Interviewer: The binder covers a patch of strand, loop and helix on a Trm112 family protein from the TACK group of archaea.

The target is: MKYPTVDIIACPTCKYYPLNLKVFRETKVRAPSVTRKPFCEIFCALHNKYVIELTHIDCEECLTHDIVWGILCCPNCKEYYPIILGVPIMYPPYLRQNLRIKALLNIFTRKFRLDLANILCNT

The starting minibinder is: GFILAIAETKNGDVAMLKINENGGYIVILYDEDDRSVEVEVDSAKEALEKFKELLEEYDPERFEVYYFN

Predicted structure:
């Protein structure tokens, strides 16, 4: 997942924007050419600030980051959405009964413990 | 990104086959020590072959595999 993904998503449960990003693991990759600066329209997740609040932005450096493990937290409804091997799992609780979705969530829970997710989203 | 397959072992090794946002296919494996292998390919056939190769390299009898449609 790229940091600019946070600019274009809202909570799938309550529609709140922006979600809070917590990065557990990332890698460095070759960035594509940046076609516009600022790359994000509204919210810069790299700096955790609205774009209008930024004085300078290195969007080329931003796009070298690839988020492998992390969590997206809704500050409004307190729901969490794991990032698993670069894929944000944007399913509200009522859609998590599917066996394949449960398998994804179990992988995350085993790796990072369930209580960690509650702590991150409630603070 | 779209998940096409995920696999795990009891020891915490995880493998994933996904489609990138730009349409490329990515095969990833993370072992229990957070060592990773990542390969990008341009076809679904090559991606599936690479996914199976990685599973075989890490002990295919211990992976539980889930395919997505």
């Amino acid at each position: 997942m790229k940091y600019p993904t946070v600019d274009i998503i809202a909570c799938p449960t309550c529609k709140y924007y922006p979600l809070n990003l917590k990065v557990f693991r990332e890698t460095k990759v070759r960035a594509p050419s940046v076609t516009r600066k600022p790359f994000c329209e509204i919210f810069c997740a790299l700096h955790n600030k609205y774009v209008i609040e930024l004085t300078h932005i290195d969007c080329e450096e931003c796009l070298t980051h690839d988020i492998v493990w992390g969590i997206l937290c809704c500050p409004n409804c307190k729901e969490y959405y794991p990032i698993i091997l670069g894929v944000p799992i944007m399913y509200p609780p009522y859609l998590r009964q599917n066996l394949r979705i449960k398998a994804l969530l179990n992988i995350f829970t085993r790796k990072f413990r369930l209580d960690l997710a509650n702590i991150l989203c409630n603070t | 990104g779209f998940i096409l397959a995920i696999a795990e072992t009891k020891n915490g090794d995880v493998a994933m086959l996904k489609i990138n946002e730009n349409g490329g296919y990515i095969v990833i494996l993370y072992d229990e020590d957070d060592r990773s292998v990542e390969v990008e390919v341009d076809s679904a056939k090559e991606a599936l072959e690479k996914f199976k190769e990685l599973l075989e390299e890490y002990d295919p009898e211990r992976f539980e595999v889930y395919y997505f449609n």

How do they meet?

Designer: All structures and outcomes here are computed, and none is measured. The binder's strands lie against the target's Leu85 loop, the helical residues Leu104 and Ile107, and strands bearing Arg25 and Trp69.

Interviewer: Taking that as the baseline, what about I3Y+M16Y+Y30K+Y66V?

Designer: Binder Ile3 touches target Val87 and Leu104; Met16 meets Ile84 and Leu85; Tyr30 covers Val68, Trp69 and Leu85; and Tyr66 rests on Ala103. The variant is expected to reduce affinity. It has no reliable placement, so no single swap can be blamed.

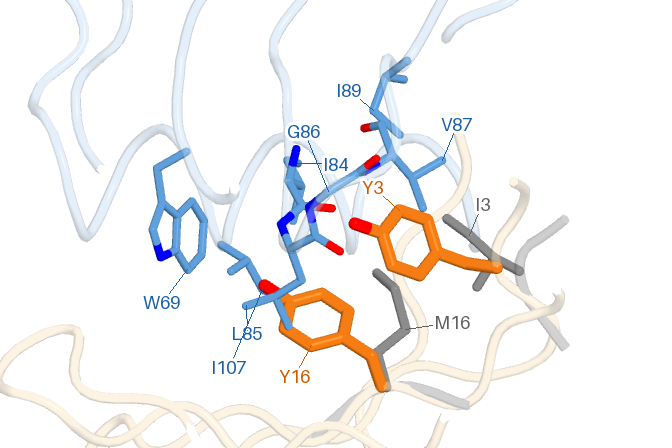
I3Y and M16Y are overlaid on the baseline pose near target Leu85 and Val87, with old side chains gray, new ones orange and target residues blue. Here and below, any dashes link polar atoms that lie close in one sampled model; the description keeps to bonds found in a majority of the models.

Interviewer: And I3F+E21Q+I28V+F68Y?

Designer: Besides Ile3, this replaces binder Phe68, which lies against target Arg100 and Leu104, and Glu21 and Ile28, which graze target Thr5 and Leu85. Predicted affinity falls, and the pose is uncertain. Both variants so far put a ring at position 3, which may crowd it.

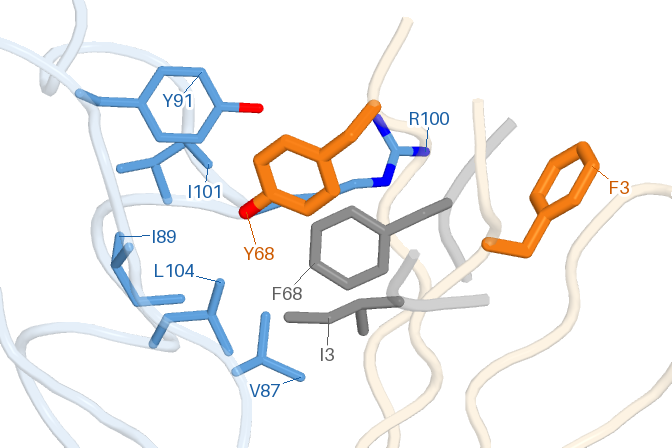
F68Y and I3F are overlaid on the baseline pose near target Val87, Arg100 and Leu104.

Interviewer: What does V14I+F68Y do?

Designer: Binder Val14, on the second strand, touches target Leu85 and Ile107, while Phe68 meets the helical patch. The pair is expected to reduce affinity. No dependable pose emerges, though both swaps add bulk where room may be limited.

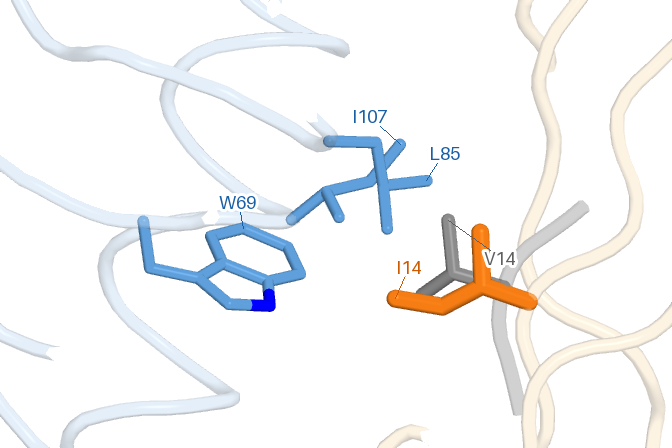
V14I is shown with target Trp69, Leu85 and Ile107.

Interviewer: How about K18F+D34E?

Designer: Binder Lys18 hydrogen-bonds to target Leu85's backbone, and Asp34 forms salt bridges with target Arg25 and Lys111. Reduced affinity is predicted, without a clear pose. Phenylalanine cannot donate lysine's hydrogen bond, which may contribute.

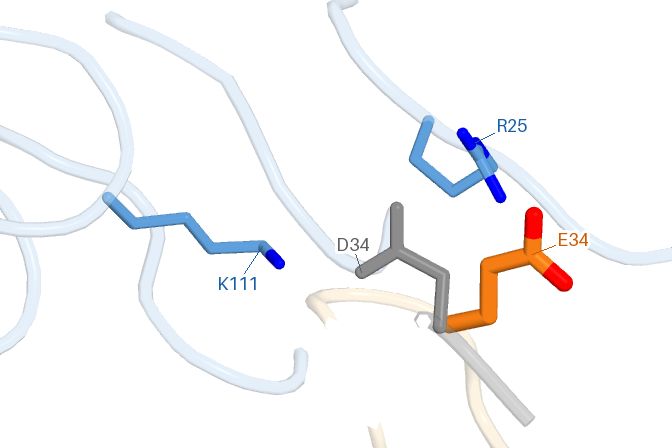
D34E is overlaid on the baseline pose beside target Arg25 and Lys111.

Interviewer: What happens with K10R+Y30D?

Designer: Binder Lys10 sits in a loop without lasting target contact; Tyr30, on the third strand, covers target Val68, Trp69 and Leu85. This is expected to enhance affinity greatly, and it becomes the baseline. Asp30 forms salt bridges with target Arg25 and Lys111, hydrogen-bonds to Trp69 and still touches Leu85. Binder Val14, Met16 and Ile28 gain packing too. Arg10 stays uninvolved, so a small acid between two positive charges is the likely explanation, though the swaps are not separated.

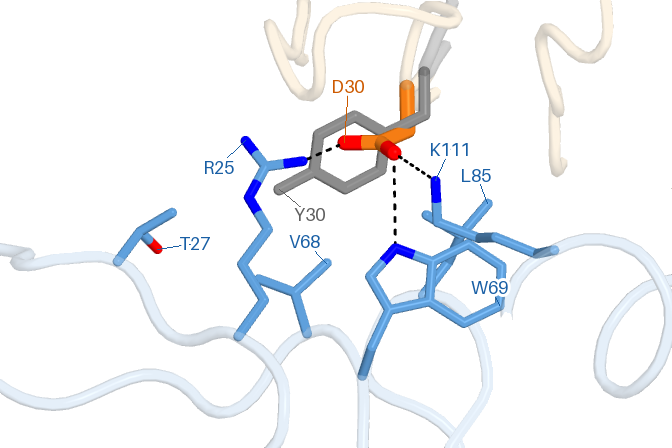
Y30D is shown among target Arg25, Trp69, Leu85 and Lys111.

Interviewer: From there, I6L+D30N?

Designer: Binder Ile6 rests on target Leu104 and Ile107, and Asp30 holds those salt bridges. The swaps are predicted to reduce affinity. Leu6 keeps its neighbours and adds target Ala103, while Asn30 hydrogen-bonds to Lys111 but loses the bridges. Asparagine is shaped much like aspartate, suggesting that the charge matters.

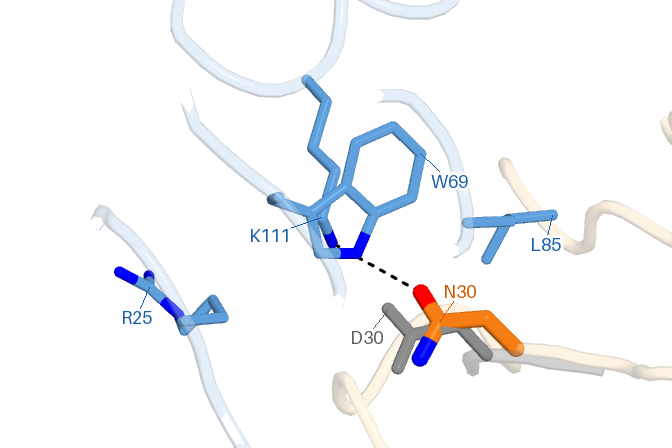
D30N is shown with target Arg25, Trp69 and Lys111.

Interviewer: And I28Q+D34N+Y67E+F68M?

Designer: Binder Ile28 touches target Leu85, Asp34 engages Arg25 and Lys111, Tyr67's backbone bonds to Arg100, and Phe68 meets Arg100 and Leu104. Affinity is expected to drop. Asn34 shifts to target Thr27 and Val68, the other three keep their partners, and binder Met16 loses target Val87. Poorer nonpolar packing is plausible but unproven.

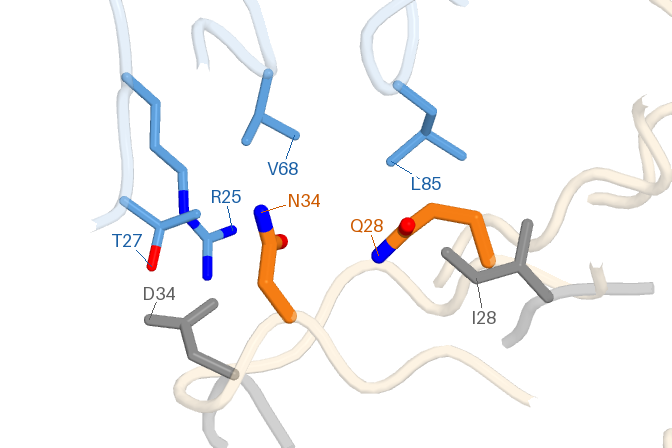
D34N and I28Q appear near target Arg25, Thr27, Val68 and Leu85, with the old binder overlaid on the new pose.

Interviewer: What about E8K alone?

Designer: Binder Glu8, on the first strand, touches target Ile107 and pairs with Arg110. Reversing its charge is expected to reduce affinity. Lys8 keeps Ile107 and hydrogen-bonds to target Asn106, but the salt bridge goes. A positive charge near Arg110 is probably unwelcome.

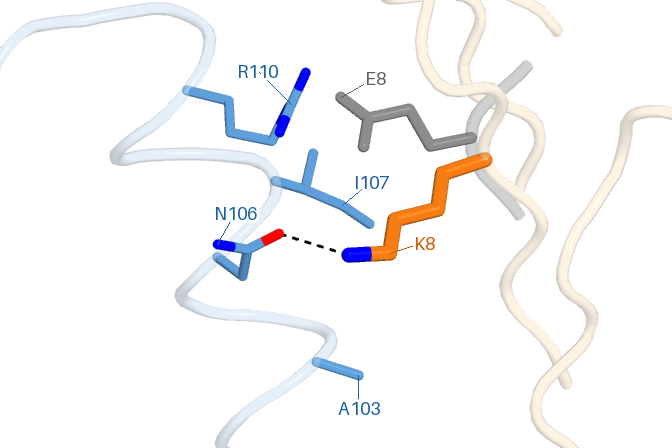
E8K is shown with target Asn106, Ile107 and Arg110.

Interviewer: How does M16F+D30F+R35H+Y66K fare?

Designer: Binder Met16 lies on target Ile84, Leu85 and Val87; Asp30 bridges Arg25 and Lys111; Arg35 brushes Arg25; and Tyr66 touches Ala103. A large reduction in affinity is predicted, with no trustworthy pose. Losing Asp30's charge is one suspect among several.

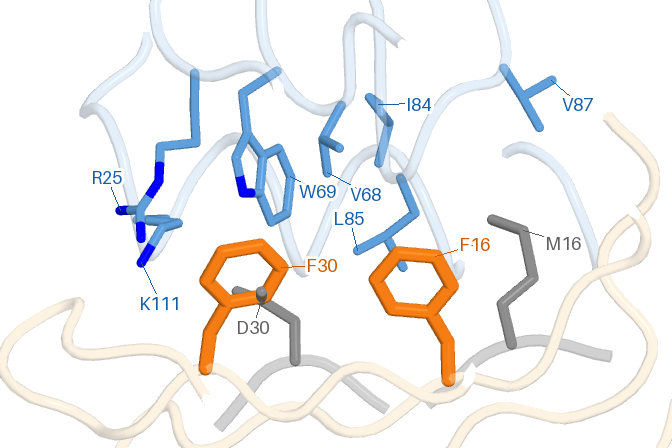
D30F and M16F are shown with target Arg25, Trp69, Leu85 and Lys111.

Interviewer: And N20D?

Designer: Binder Asn20, on the second strand, has no consistent target partner. Predicted affinity is essentially unchanged, and the baseline stays. Asp20 finds no partner either, which probably explains it.

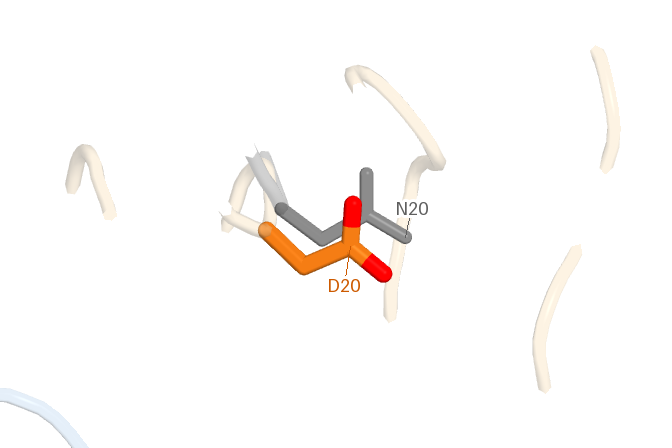
N20D is shown with no target residue close enough to draw.

Interviewer: What of E8I+V14M+D30I+R35D?

Designer: Binder Glu8 and Asp30 carry salt bridges, Val14 now touches target Trp69, Leu85 and Ile107, and Arg35 skims Arg25. This variant is expected to reduce affinity sharply. Its placement is unresolved, but the loss fits the other variants that remove Asp30.

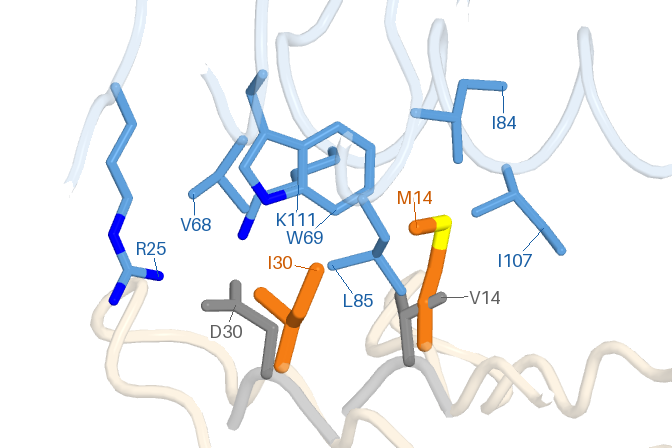
V14M and D30I are overlaid on the baseline pose near target Trp69, Leu85 and Lys111.

Interviewer: What does S36L do?

Designer: Binder Ser36, on the fourth strand, hydrogen-bonds to target Arg25. The swap is expected to enhance affinity and joins the baseline. Leu36 settles against target Val68, although binder Asp30 loses touch with Leu85. Covering nonpolar surface seems worth more here than a hydrogen bond that water could replace.

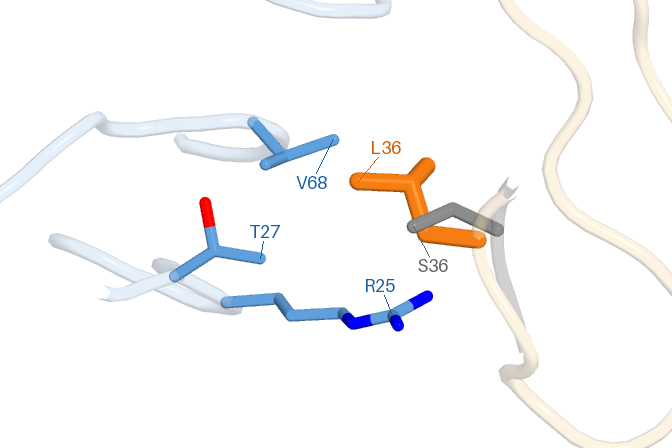
S36L is shown with target Arg25, Thr27 and Val68.

Interviewer: And G1S+D34G?

Designer: Binder Gly1 makes no regular contact; Asp34 has a backbone hydrogen bond to target Arg25 and a salt bridge with Lys111. Expected affinity holds level, so neither swap is kept. Ser1 only grazes target Val87, as Gly34 does Arg25. That bridge appears dispensable, perhaps because binder Asp30 already pairs with Lys111.

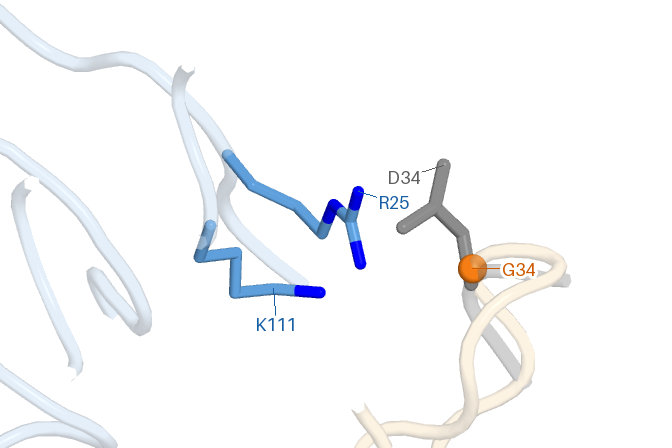
D34G is shown beside target Arg25 and Lys111.

Interviewer: How about V41F?

Designer: Binder Val41, further along the fourth strand, lacks a stable target contact. The prediction is for similar affinity, leaving the baseline alone. Phe41 also stays off the target, so its ring presumably has nothing to cover.

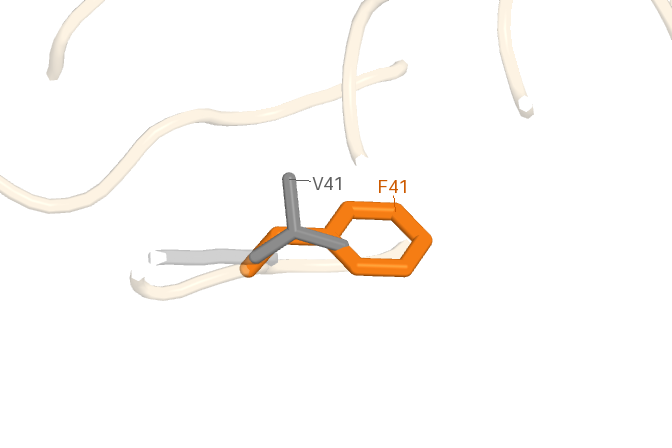
V41F is shown without any target residue in drawing range.

Interviewer: What happens with G1S+E8A+D34G+E38R?

Designer: Alongside the Gly1 and Asp34 swaps, this replaces binder Glu8, partner of target Arg110, and Glu38, which sits near the similarly negative target Asp66. The combination is expected to enhance affinity, and all four swaps carry forward. Arg38 forms a salt bridge with Asp66 and touches target Val29. Ala8 keeps Ile107 but gives up Arg110, Gly34 retains the backbone bond to Arg25, and binder Gly12 and Asp30 gain backbone hydrogen bonds to target Lys111. Since G1S+D34G is neutral alone, turning repulsion into attraction at position 38 is a likely cause, though E8A may share the credit.

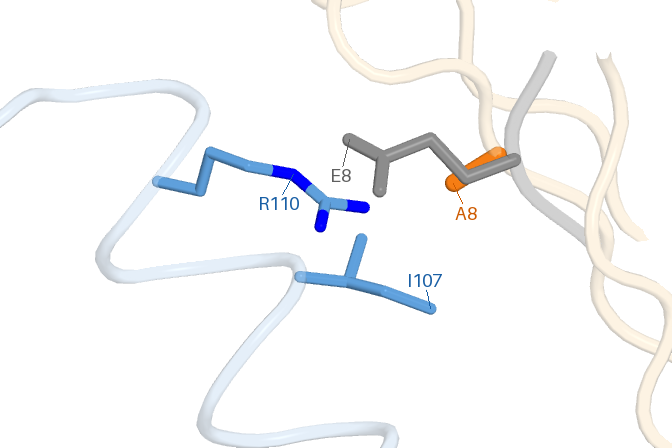
E8A is shown with target Ile107 and Arg110.

Interviewer: And G12T+L36F?

Designer: Binder Gly12 has that backbone bond to target Lys111, and Leu36 now touches Thr27 and Val68. Together the swaps are predicted to reduce affinity. Both keep their contacts, with Thr12 adding packing against Lys111 and Phe36 against Arg25. However, binder Asp30 loses its packing against target Trp69, as does Tyr66 against Ile107. The larger side chains may nudge the binder out of its closer fit.

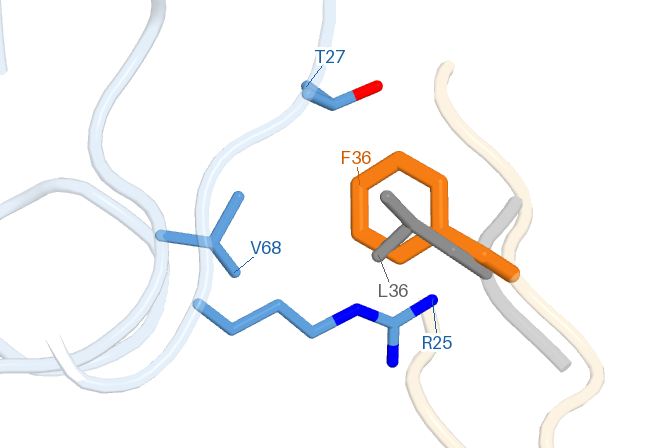
L36F is shown with target Arg25, Thr27 and Val68.

Interviewer: What about A15E?

Designer: Binder Ala15, on the second strand, makes only glancing contact with target Leu85. This swap is expected to reduce affinity greatly. No credible pose remains, so contacts don't explain it. Strand side chains alternate, and binder Val14 and Met16 face the target, so Glu15 may push a charge into the binder's own core.

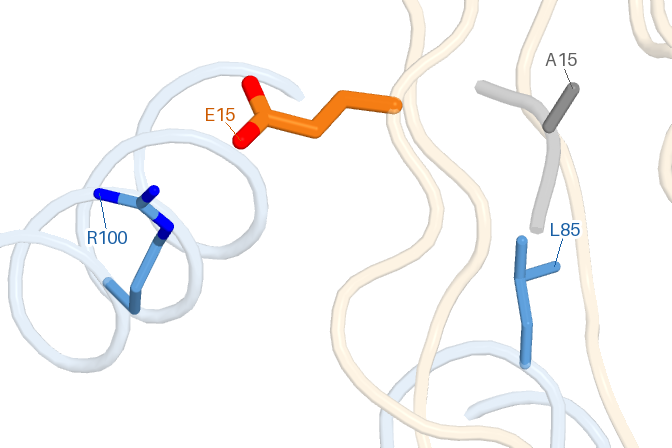
A15E is overlaid on the baseline pose with target Leu85 and Arg100.

Interviewer: Which design comes out best overall?

Designer: The one carrying G1S+E8A+K10R+Y30D+D34G+S36L+E38R. Its interface is confidently modelled, and its predicted affinity is far above the starting design's.

Its sequence is: SFILAIAATRNGDVAMLKINENGGYIVILDDEDGRLVRVEVDSAKEALEKFKELLEEYDPERFEVYYFN

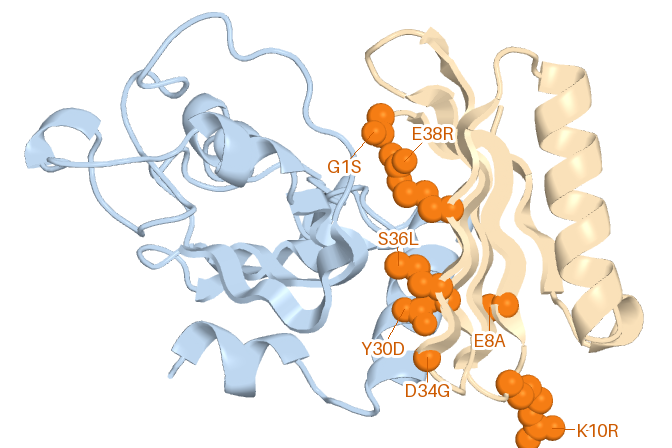
The whole final complex shows the target in pale blue and the binder in pale orange, with side chains that differ from the start as orange spheres.

Interviewer: So what does this target want from a binder?

Designer: The predictions favor aspartate at binder position 30, meeting target Arg25, Lys111 and Trp69; leucine at 36, against Val68; and probably arginine at 38, opposite Asp66. They retain a nonpolar face, with binder Ile3, Val14, Met16 and Ile28 on the target's Leu85 loop, and Ile6, Ala8, Tyr66 and Phe68 on its helical patch. Binder Lys18 and Tyr67 add hydrogen bonds, while positions 20, 34 and 41 tolerate some change.

They disfavor losing the charge at 30, lysine at 8 and glutamate at 15. Extra bulk at 3, 14 or 16, or a ring at 36, also looks risky, though that evidence comes only from combined swaps.